# Editing a minibinder against a HIT family hydrolase

The target was a HIT family hydrolase from Renibacterium salmoninarum.

Target sequence: MHAFYVNEVSGQLAVPGGMLVETDMVVGFQLPVLPDASDVYLGYMMVTPKRHNPSFGTLTAEEATDFGRVMQQLTAALEATIAERVYVLVTGHSYPHLHIHLVPRRHGTPKDVAWLESDSWPGARRGSQEEAAELVEQLRSELLNR

Starting binder: GETFIYRFRDEDGDEVEMEVEVDDDDDNEDVMEKFREALEEYAEEYPEFGVFDVNEMDLREIYIALLLLSYLLSRR

Every structure and outcome below came from computational prediction, and none was confirmed by experiment.

## Mutant 1: p.Phe35His

With p.Phe35His applied, predicted binding was greatly reduced. Binder Phe35, in helix 1, had rested against target Pro35, and the mutant could not be placed reliably on the target. Aromatic rings stack well on proline, and the smaller, more polar histidine was probably a poor substitute. The edit was dropped.

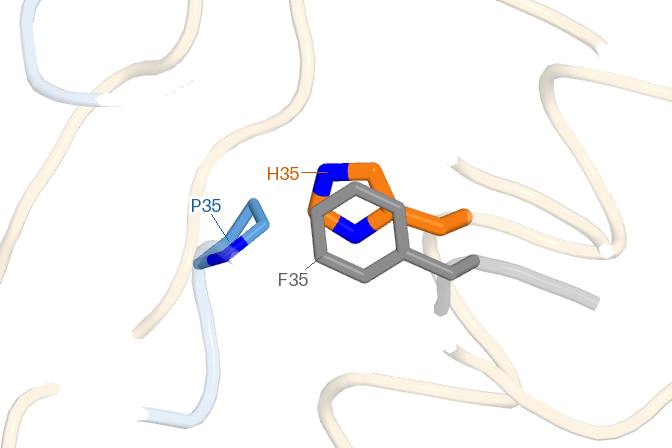
Binder p.Phe35His beside target Pro35, with the old side chain in gray, the new one in orange and the target in blue. These views use one predicted model apiece and draw its polar contacts as dashes; some don't hold up in repeat predictions, and the text doesn't count them.

## Mutant 2: p.Tyr63Arg, p.Leu72Phe, p.Arg75Lys

Compared with the parent sequence, the binder carrying these three helix 2 edits showed a large loss of predicted affinity. Binder Tyr63 had covered target Leu34 and Pro35, while Leu72 had met target His52 and His97. Binder Arg75 had lain against target Lys50, a pairing of like charges that lysine would preserve. No dependable complex emerged to separate the effects, and all three were discarded.

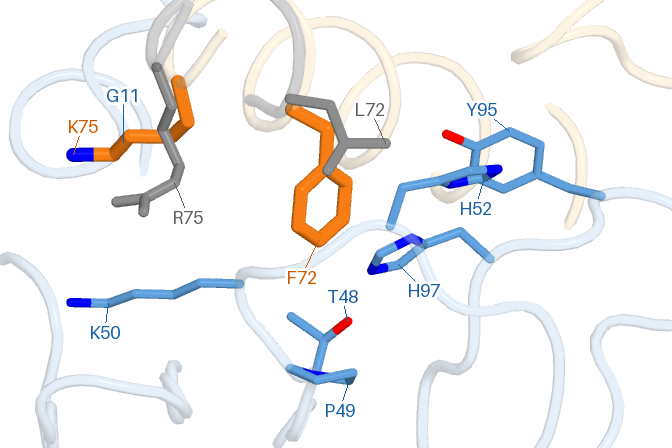
Binder p.Leu72Phe and p.Arg75Lys near target Lys50, His52 and His97.

## Mutant 3: p.Val31Ile

The effect of p.Val31Ile on modelled target engagement was a clear improvement. Binder Val31, in helix 1, had only grazed target Pro35, whereas isoleucine packed against both Pro35 and Asp36, its extra carbon presumably filling a gap. Farther away, binder Thr3 and Ile5 in strand 1 gained backbone hydrogen bonds with target Ser10 and Glu8. This mutant became the parent sequence.

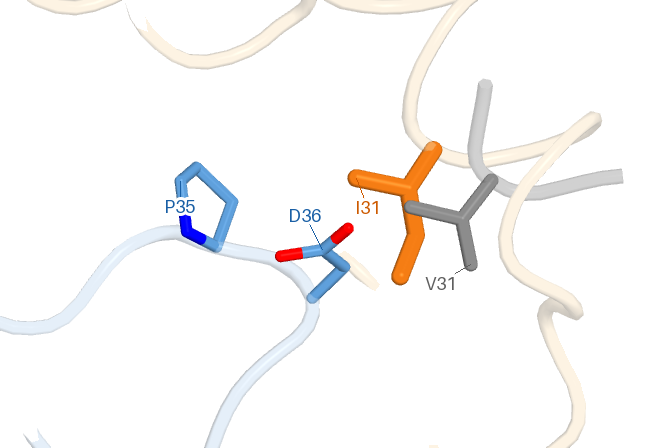
Binder p.Val31Ile with target Pro35 and Asp36.

## Mutant 4: p.Arg60Ile

In the prediction, p.Arg60Ile seemed to hurt binding severely. Binder Arg60, in helix 2, had packed against target Leu31 and Leu34 and hydrogen-bonded to target Tyr44. Isoleucine offered a nonpolar surface but neither the reach nor the polar tip of arginine, which may explain why no credible binding arrangement was found. Arg60 was retained.

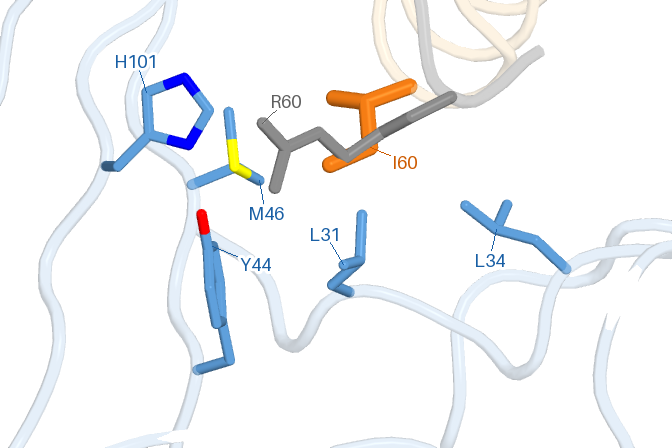
Binder p.Arg60Ile among target Leu31, Leu34 and Tyr44.

## Mutant 5: p.Glu15Asp, p.Glu61Arg, p.Ala65Met, p.Leu67Gln

Applied together, these edits yielded a much looser predicted binder. Binder Glu15, in strand 2, had touched target Phe4. In helix 2, binder Glu61 had lain along target Gly92, Ser94 and Tyr95, Ala65 against Tyr95, and Leu67 against Asn7. Reversing a charge and adding bulk beside target Tyr95 could have disrupted that patch, but the mutant's placement was too uncertain to tell. None was kept.

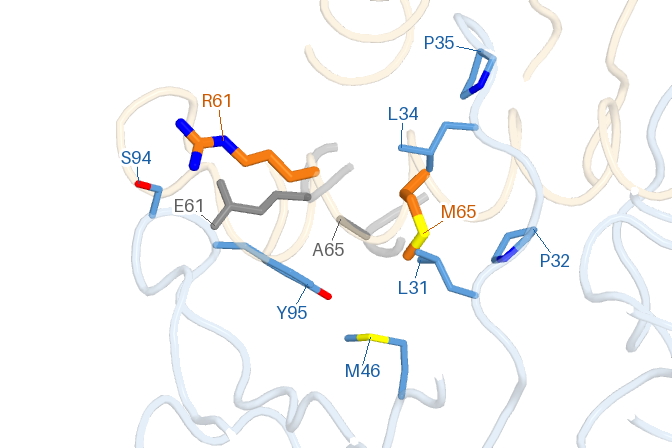
Binder p.Glu61Arg and p.Ala65Met, overlaid on the parent's pose, near target Ser94 and Tyr95.

## Mutant 6: p.Phe4Tyr, p.Phe52Lys, p.Leu59Met

With these edits applied, predicted binding was enhanced. Binder Tyr4, in strand 1, kept the phenylalanine's contacts with target Val9 and Pro35, and Met59, in helix 2, kept the leucine's with target Pro35 and Asp36. In the binder loop, Phe52 had leaned on target Tyr95 and Pro96. Lysine instead lay against target His93 and Ser94 and made backbone hydrogen bonding with Ser94 part of that contact. This may have anchored the loop, although no edit was tested alone. All three entered the parent sequence.

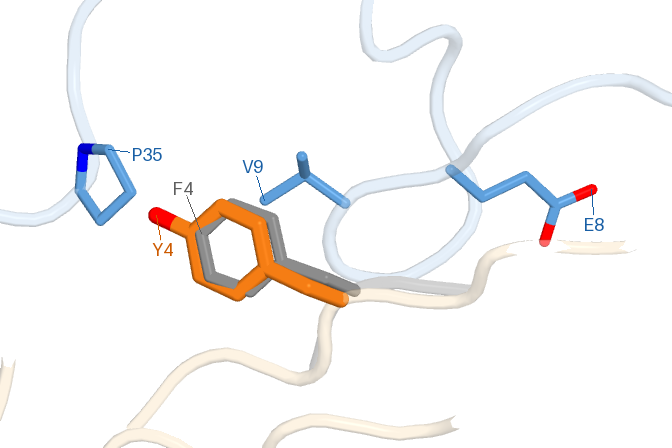
Binder p.Phe4Tyr with target Glu8, Val9 and Pro35.

## Mutant 7: p.Tyr4Leu, p.Phe35Ile, p.Met59Tyr

Relative to the parent sequence, this combination showed a steep fall in computed affinity and gave no reliable complex. All three binder positions had touched target Pro35. Removing two aromatic rings and replacing a flexible methionine with a rigid ring plausibly spoiled the fit around that proline. The parent sequence stood.

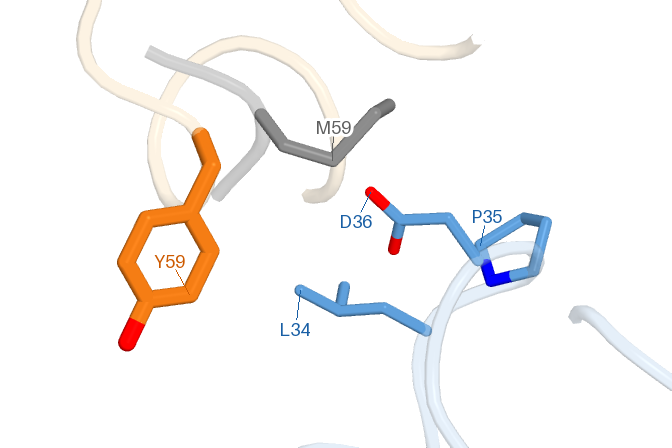
Binder p.Met59Tyr near target Leu34, Pro35 and Asp36.

## Mutant 8: p.Glu2Lys, p.Ser70Thr, p.Tyr71Ile, p.Arg75Asn

Modelled engagement with these four edits improved over the parent sequence. Binder position 2, in strand 1, still touched target Val9. In helix 2, Thr70 packed against target Asn7, which serine had scarcely reached, and Ile71 contacted target Tyr5 and Met19 where tyrosine had met Met19 and Val27. Binder Asn75 stayed against target Lys50 without the arginine's positive charge. Relief of that repulsion was a plausible contributor, though it was not isolated. All four were carried forward.

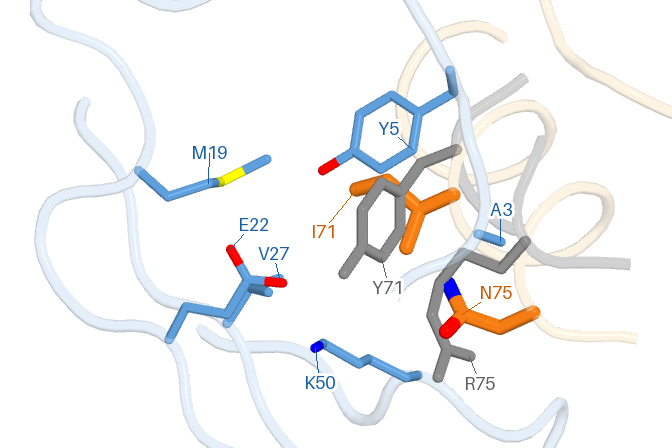
Binder p.Tyr71Ile and p.Arg75Asn with target Tyr5, Met19, Val27 and Lys50.

## Mutant 9: p.Tyr4Phe, p.Arg9Tyr, p.Phe35Val, p.Asn75Ile

These edits seemed to hurt predicted binding badly, leaving no trustworthy pose. Binder Arg9, in strand 1, had paired with the backbone of target Phe4, and binder Asn75 had touched target Lys50. Phenylalanine at binder position 4 had been tolerated earlier, so suspicion fell more on losing the Phe35 ring from target Pro35, as in mutants 1 and 7. The set was rejected.

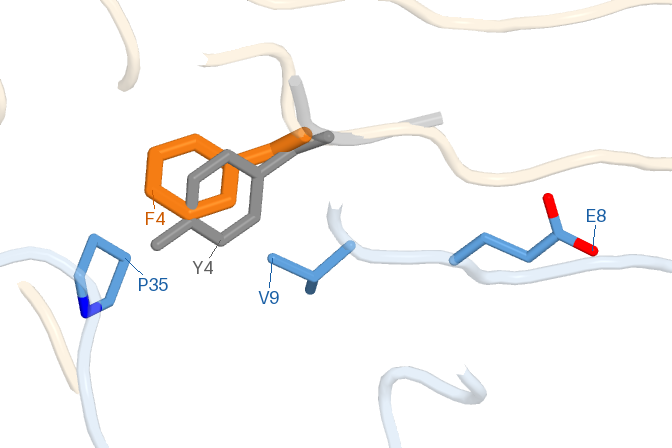
Binder p.Tyr4Phe, overlaid on the parent's pose, near target Glu8, Val9 and Pro35.

## Mutant 10: p.Phe8Ile, p.Phe49Lys, p.Arg60Ala, p.Ala65Ile

This set yielded a far weaker predicted binder, whose position on the target was unresolved. Binder Phe8, in strand 1, had contacted target Tyr5, loop residue Phe49 had met target His52, and Ala65 had sat against target Tyr95. Alanine at binder position 60 could not hydrogen-bond to target Tyr44. Given mutant 4, that edit might have been enough, though the others could have contributed. None was adopted.

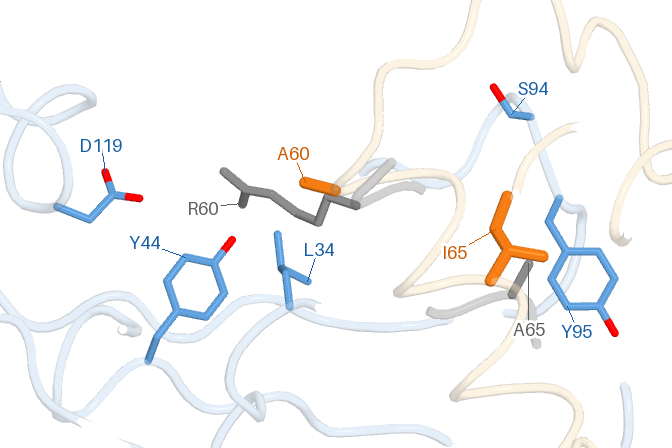
Binder p.Arg60Ala and p.Ala65Ile near target Leu34, Tyr44 and Tyr95.

## Mutant 11: p.Gly50Asp, p.Arg60Leu, p.Leu67Lys

With these edits applied, binding was predicted to drop sharply. Binder loop position 50 remained marginal to the interface. Binder Leu60 packed on target Leu31 and Leu34 but lost the hydrogen bond to Tyr44. Binder Lys67 left the leucine's partner, target Pro32, for Val15 and Phe29, and hydrogen-bonded to the backbone of target Gln12 and Leu13. The binder shifted, and its Thr3 lost hydrogen bonding to target Ser10. The new contacts apparently did not compensate, and the edits were dropped.

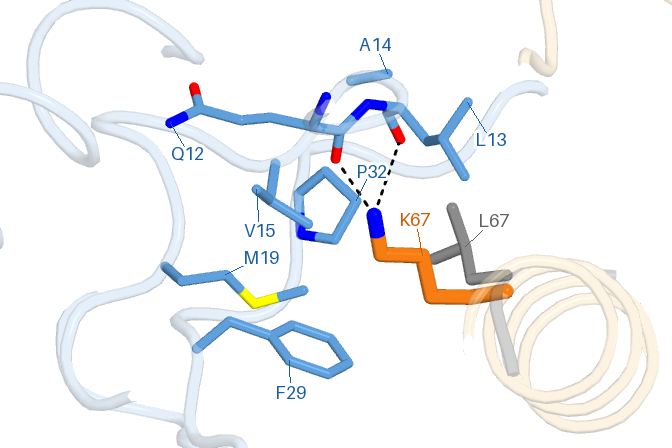
Binder p.Leu67Lys with target Gln12, Leu13, Val15, Phe29 and Pro32.

## Mutant 12: p.Glu19Val, p.Asp27Ser, p.Leu67Glu, p.Leu72Val

Against the parent sequence, the binder carrying these edits showed a gain in predicted affinity. Binder positions 19, in strand 2, and 27, in a loop, made no consistent target contact before or after. Binder Glu67 traded target Pro32 for Val15 and Phe29 and hydrogen-bonded to target Asn7, whose amide suits a carboxylate partner. Binder Val72 kept target His52 and His97 but no longer touched Lys50. The new hydrogen bond may have helped, but credit belonged to the set, which became the parent sequence.

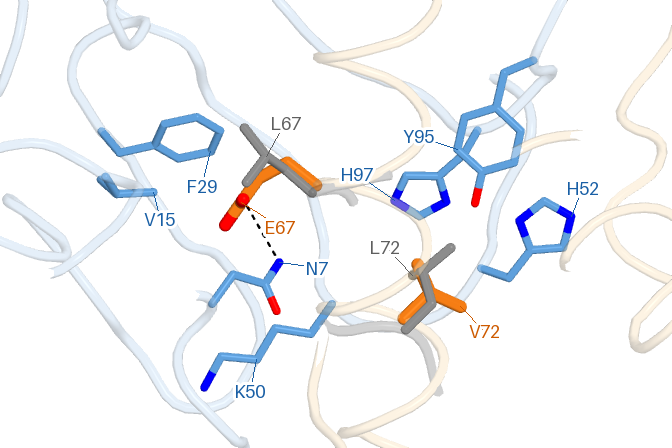
Binder p.Leu72Val and p.Leu67Glu with target Asn7, Val15, Phe29, His52 and His97.

## Mutant 13: p.Tyr63Val

Computed engagement with p.Tyr63Val was comparable to that of the parent sequence. Binder Tyr63 had spanned target Pro32, Leu34 and Pro35, and valine kept Leu34 and Pro35. Binder Glu67 lost its packing, while binder Arg7 gained a salt bridge with target Glu8. The large ring appeared dispensable here, but the edit offered no advantage and was not kept.

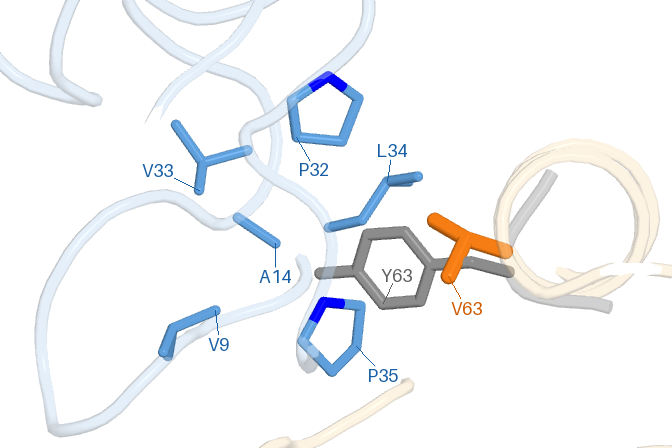
Binder p.Tyr63Val beside target Pro32, Leu34 and Pro35.

## Mutant 14: p.Gly1Leu, p.Phe8Ala, p.Tyr63Gln, p.Leu66His

These edits seemed to hurt modelled binding. Binder positions 1 and 66 still only brushed target Ser10 and Asn7, respectively. Binder Ala8 still touched target Tyr5, with less surface to offer, and Gln63 placed a polar amide against target Leu34 and Pro35. Binder Arg7 lost its backbone hydrogen bond to target Asn7. Valine at position 63 had also given up target Pro32 without penalty, so polarity there or the missing Phe8 ring was a likelier cause. The parent sequence was unchanged.

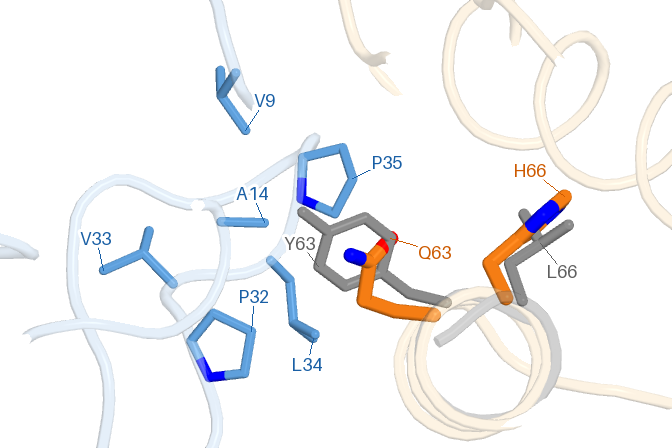
Binder p.Tyr63Gln and p.Leu66His, shown with target Pro32, Leu34 and Pro35.

## Mutant 15: p.Arg7Leu, p.Phe35Leu, p.Lys52Ser, p.Thr70Ser

Together, these edits yielded a much looser binder in the prediction, with a shifted pose. Binder Leu7 touched target Ser10, giving up the arginine's contacts with Tyr5 and Asn7, and binder Ser70 lost the threonine's hydrogen bond and packing with Asn7. Binder Ser52 kept the backbone bond to target Ser94, and Leu35 still reached target Pro35. A weakened hold on Asn7 and the loss of the Phe35 ring were both possible causes. All four were discarded.

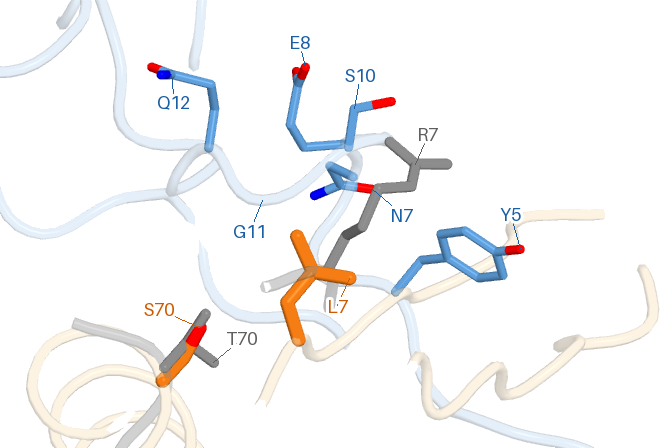
Binder p.Arg7Leu and p.Thr70Ser near target Tyr5, Asn7 and Ser10.

## Mutant 16: p.Glu15Ile, p.Asn28Leu, p.Leu68Asp

With these edits applied, predicted binding was reduced. Binder position 15 lost contact with target Tyr5, while position 28, in helix 1, stayed against target Asp36. Binder Leu68, in helix 2, had nestled among target Thr48, Tyr95, His97 and His99, but aspartate reached only Tyr95 and His97. A short, charged side chain probably filled this site poorly. The edits were not kept.

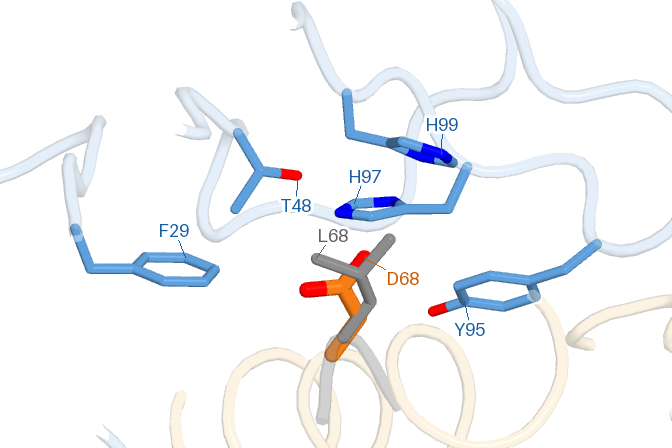
Binder p.Leu68Asp among target Thr48, Tyr95, His97 and His99.

## The resulting design

The best design was mutant 12, which also carried the edits of mutants 3, 6 and 8. It was predicted to bind far better than the starting binder, with a confidently modelled interface.

Final binder: GKTYIYRFRDEDGDEVEMVVEVDDDDSNEDIMEKFREALEEYAEEYPEFGVKDVNEMDMREIYIALELLTIVLSNR

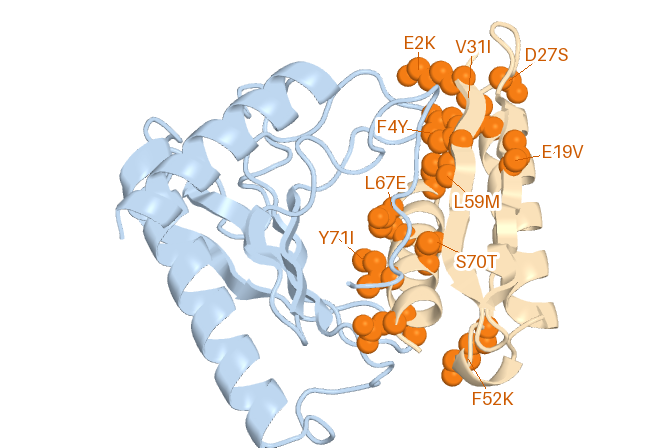
The final complex, with the target in pale blue, the binder in pale orange and side chains that differ from the start as orange spheres.

## What the predictions favored

Around target Pro35, the predictions favored close nonpolar packing from binder Ile31 and Phe35, supported by Tyr4 and Met59. Position 63 accepted tyrosine or valine. Binder Arg60 supplied a long side chain that packed on target Leu34 and hydrogen-bonded to Tyr44 and His101. Every mutant that replaced Phe35 or Arg60 fared far worse, and single edits confirmed the sensitivity of both within the model.

Evidence elsewhere came mostly from combined edits. The preferred design paired binder strand 1 with the backbone of target Glu8 and Ser10, and offered target Asn7 hydrogen bonds from binder Arg7, Glu67 and Thr70. Binder Leu68 and Val72 gave nonpolar cover to the target's histidine-rich patch, and the backbone at binder position 52 held target Ser94.

The predictions suggested avoiding a charge at binder position 68, a positive side chain at position 75 beside target Lys50 and, more tentatively, added bulk at position 65 against target Tyr95.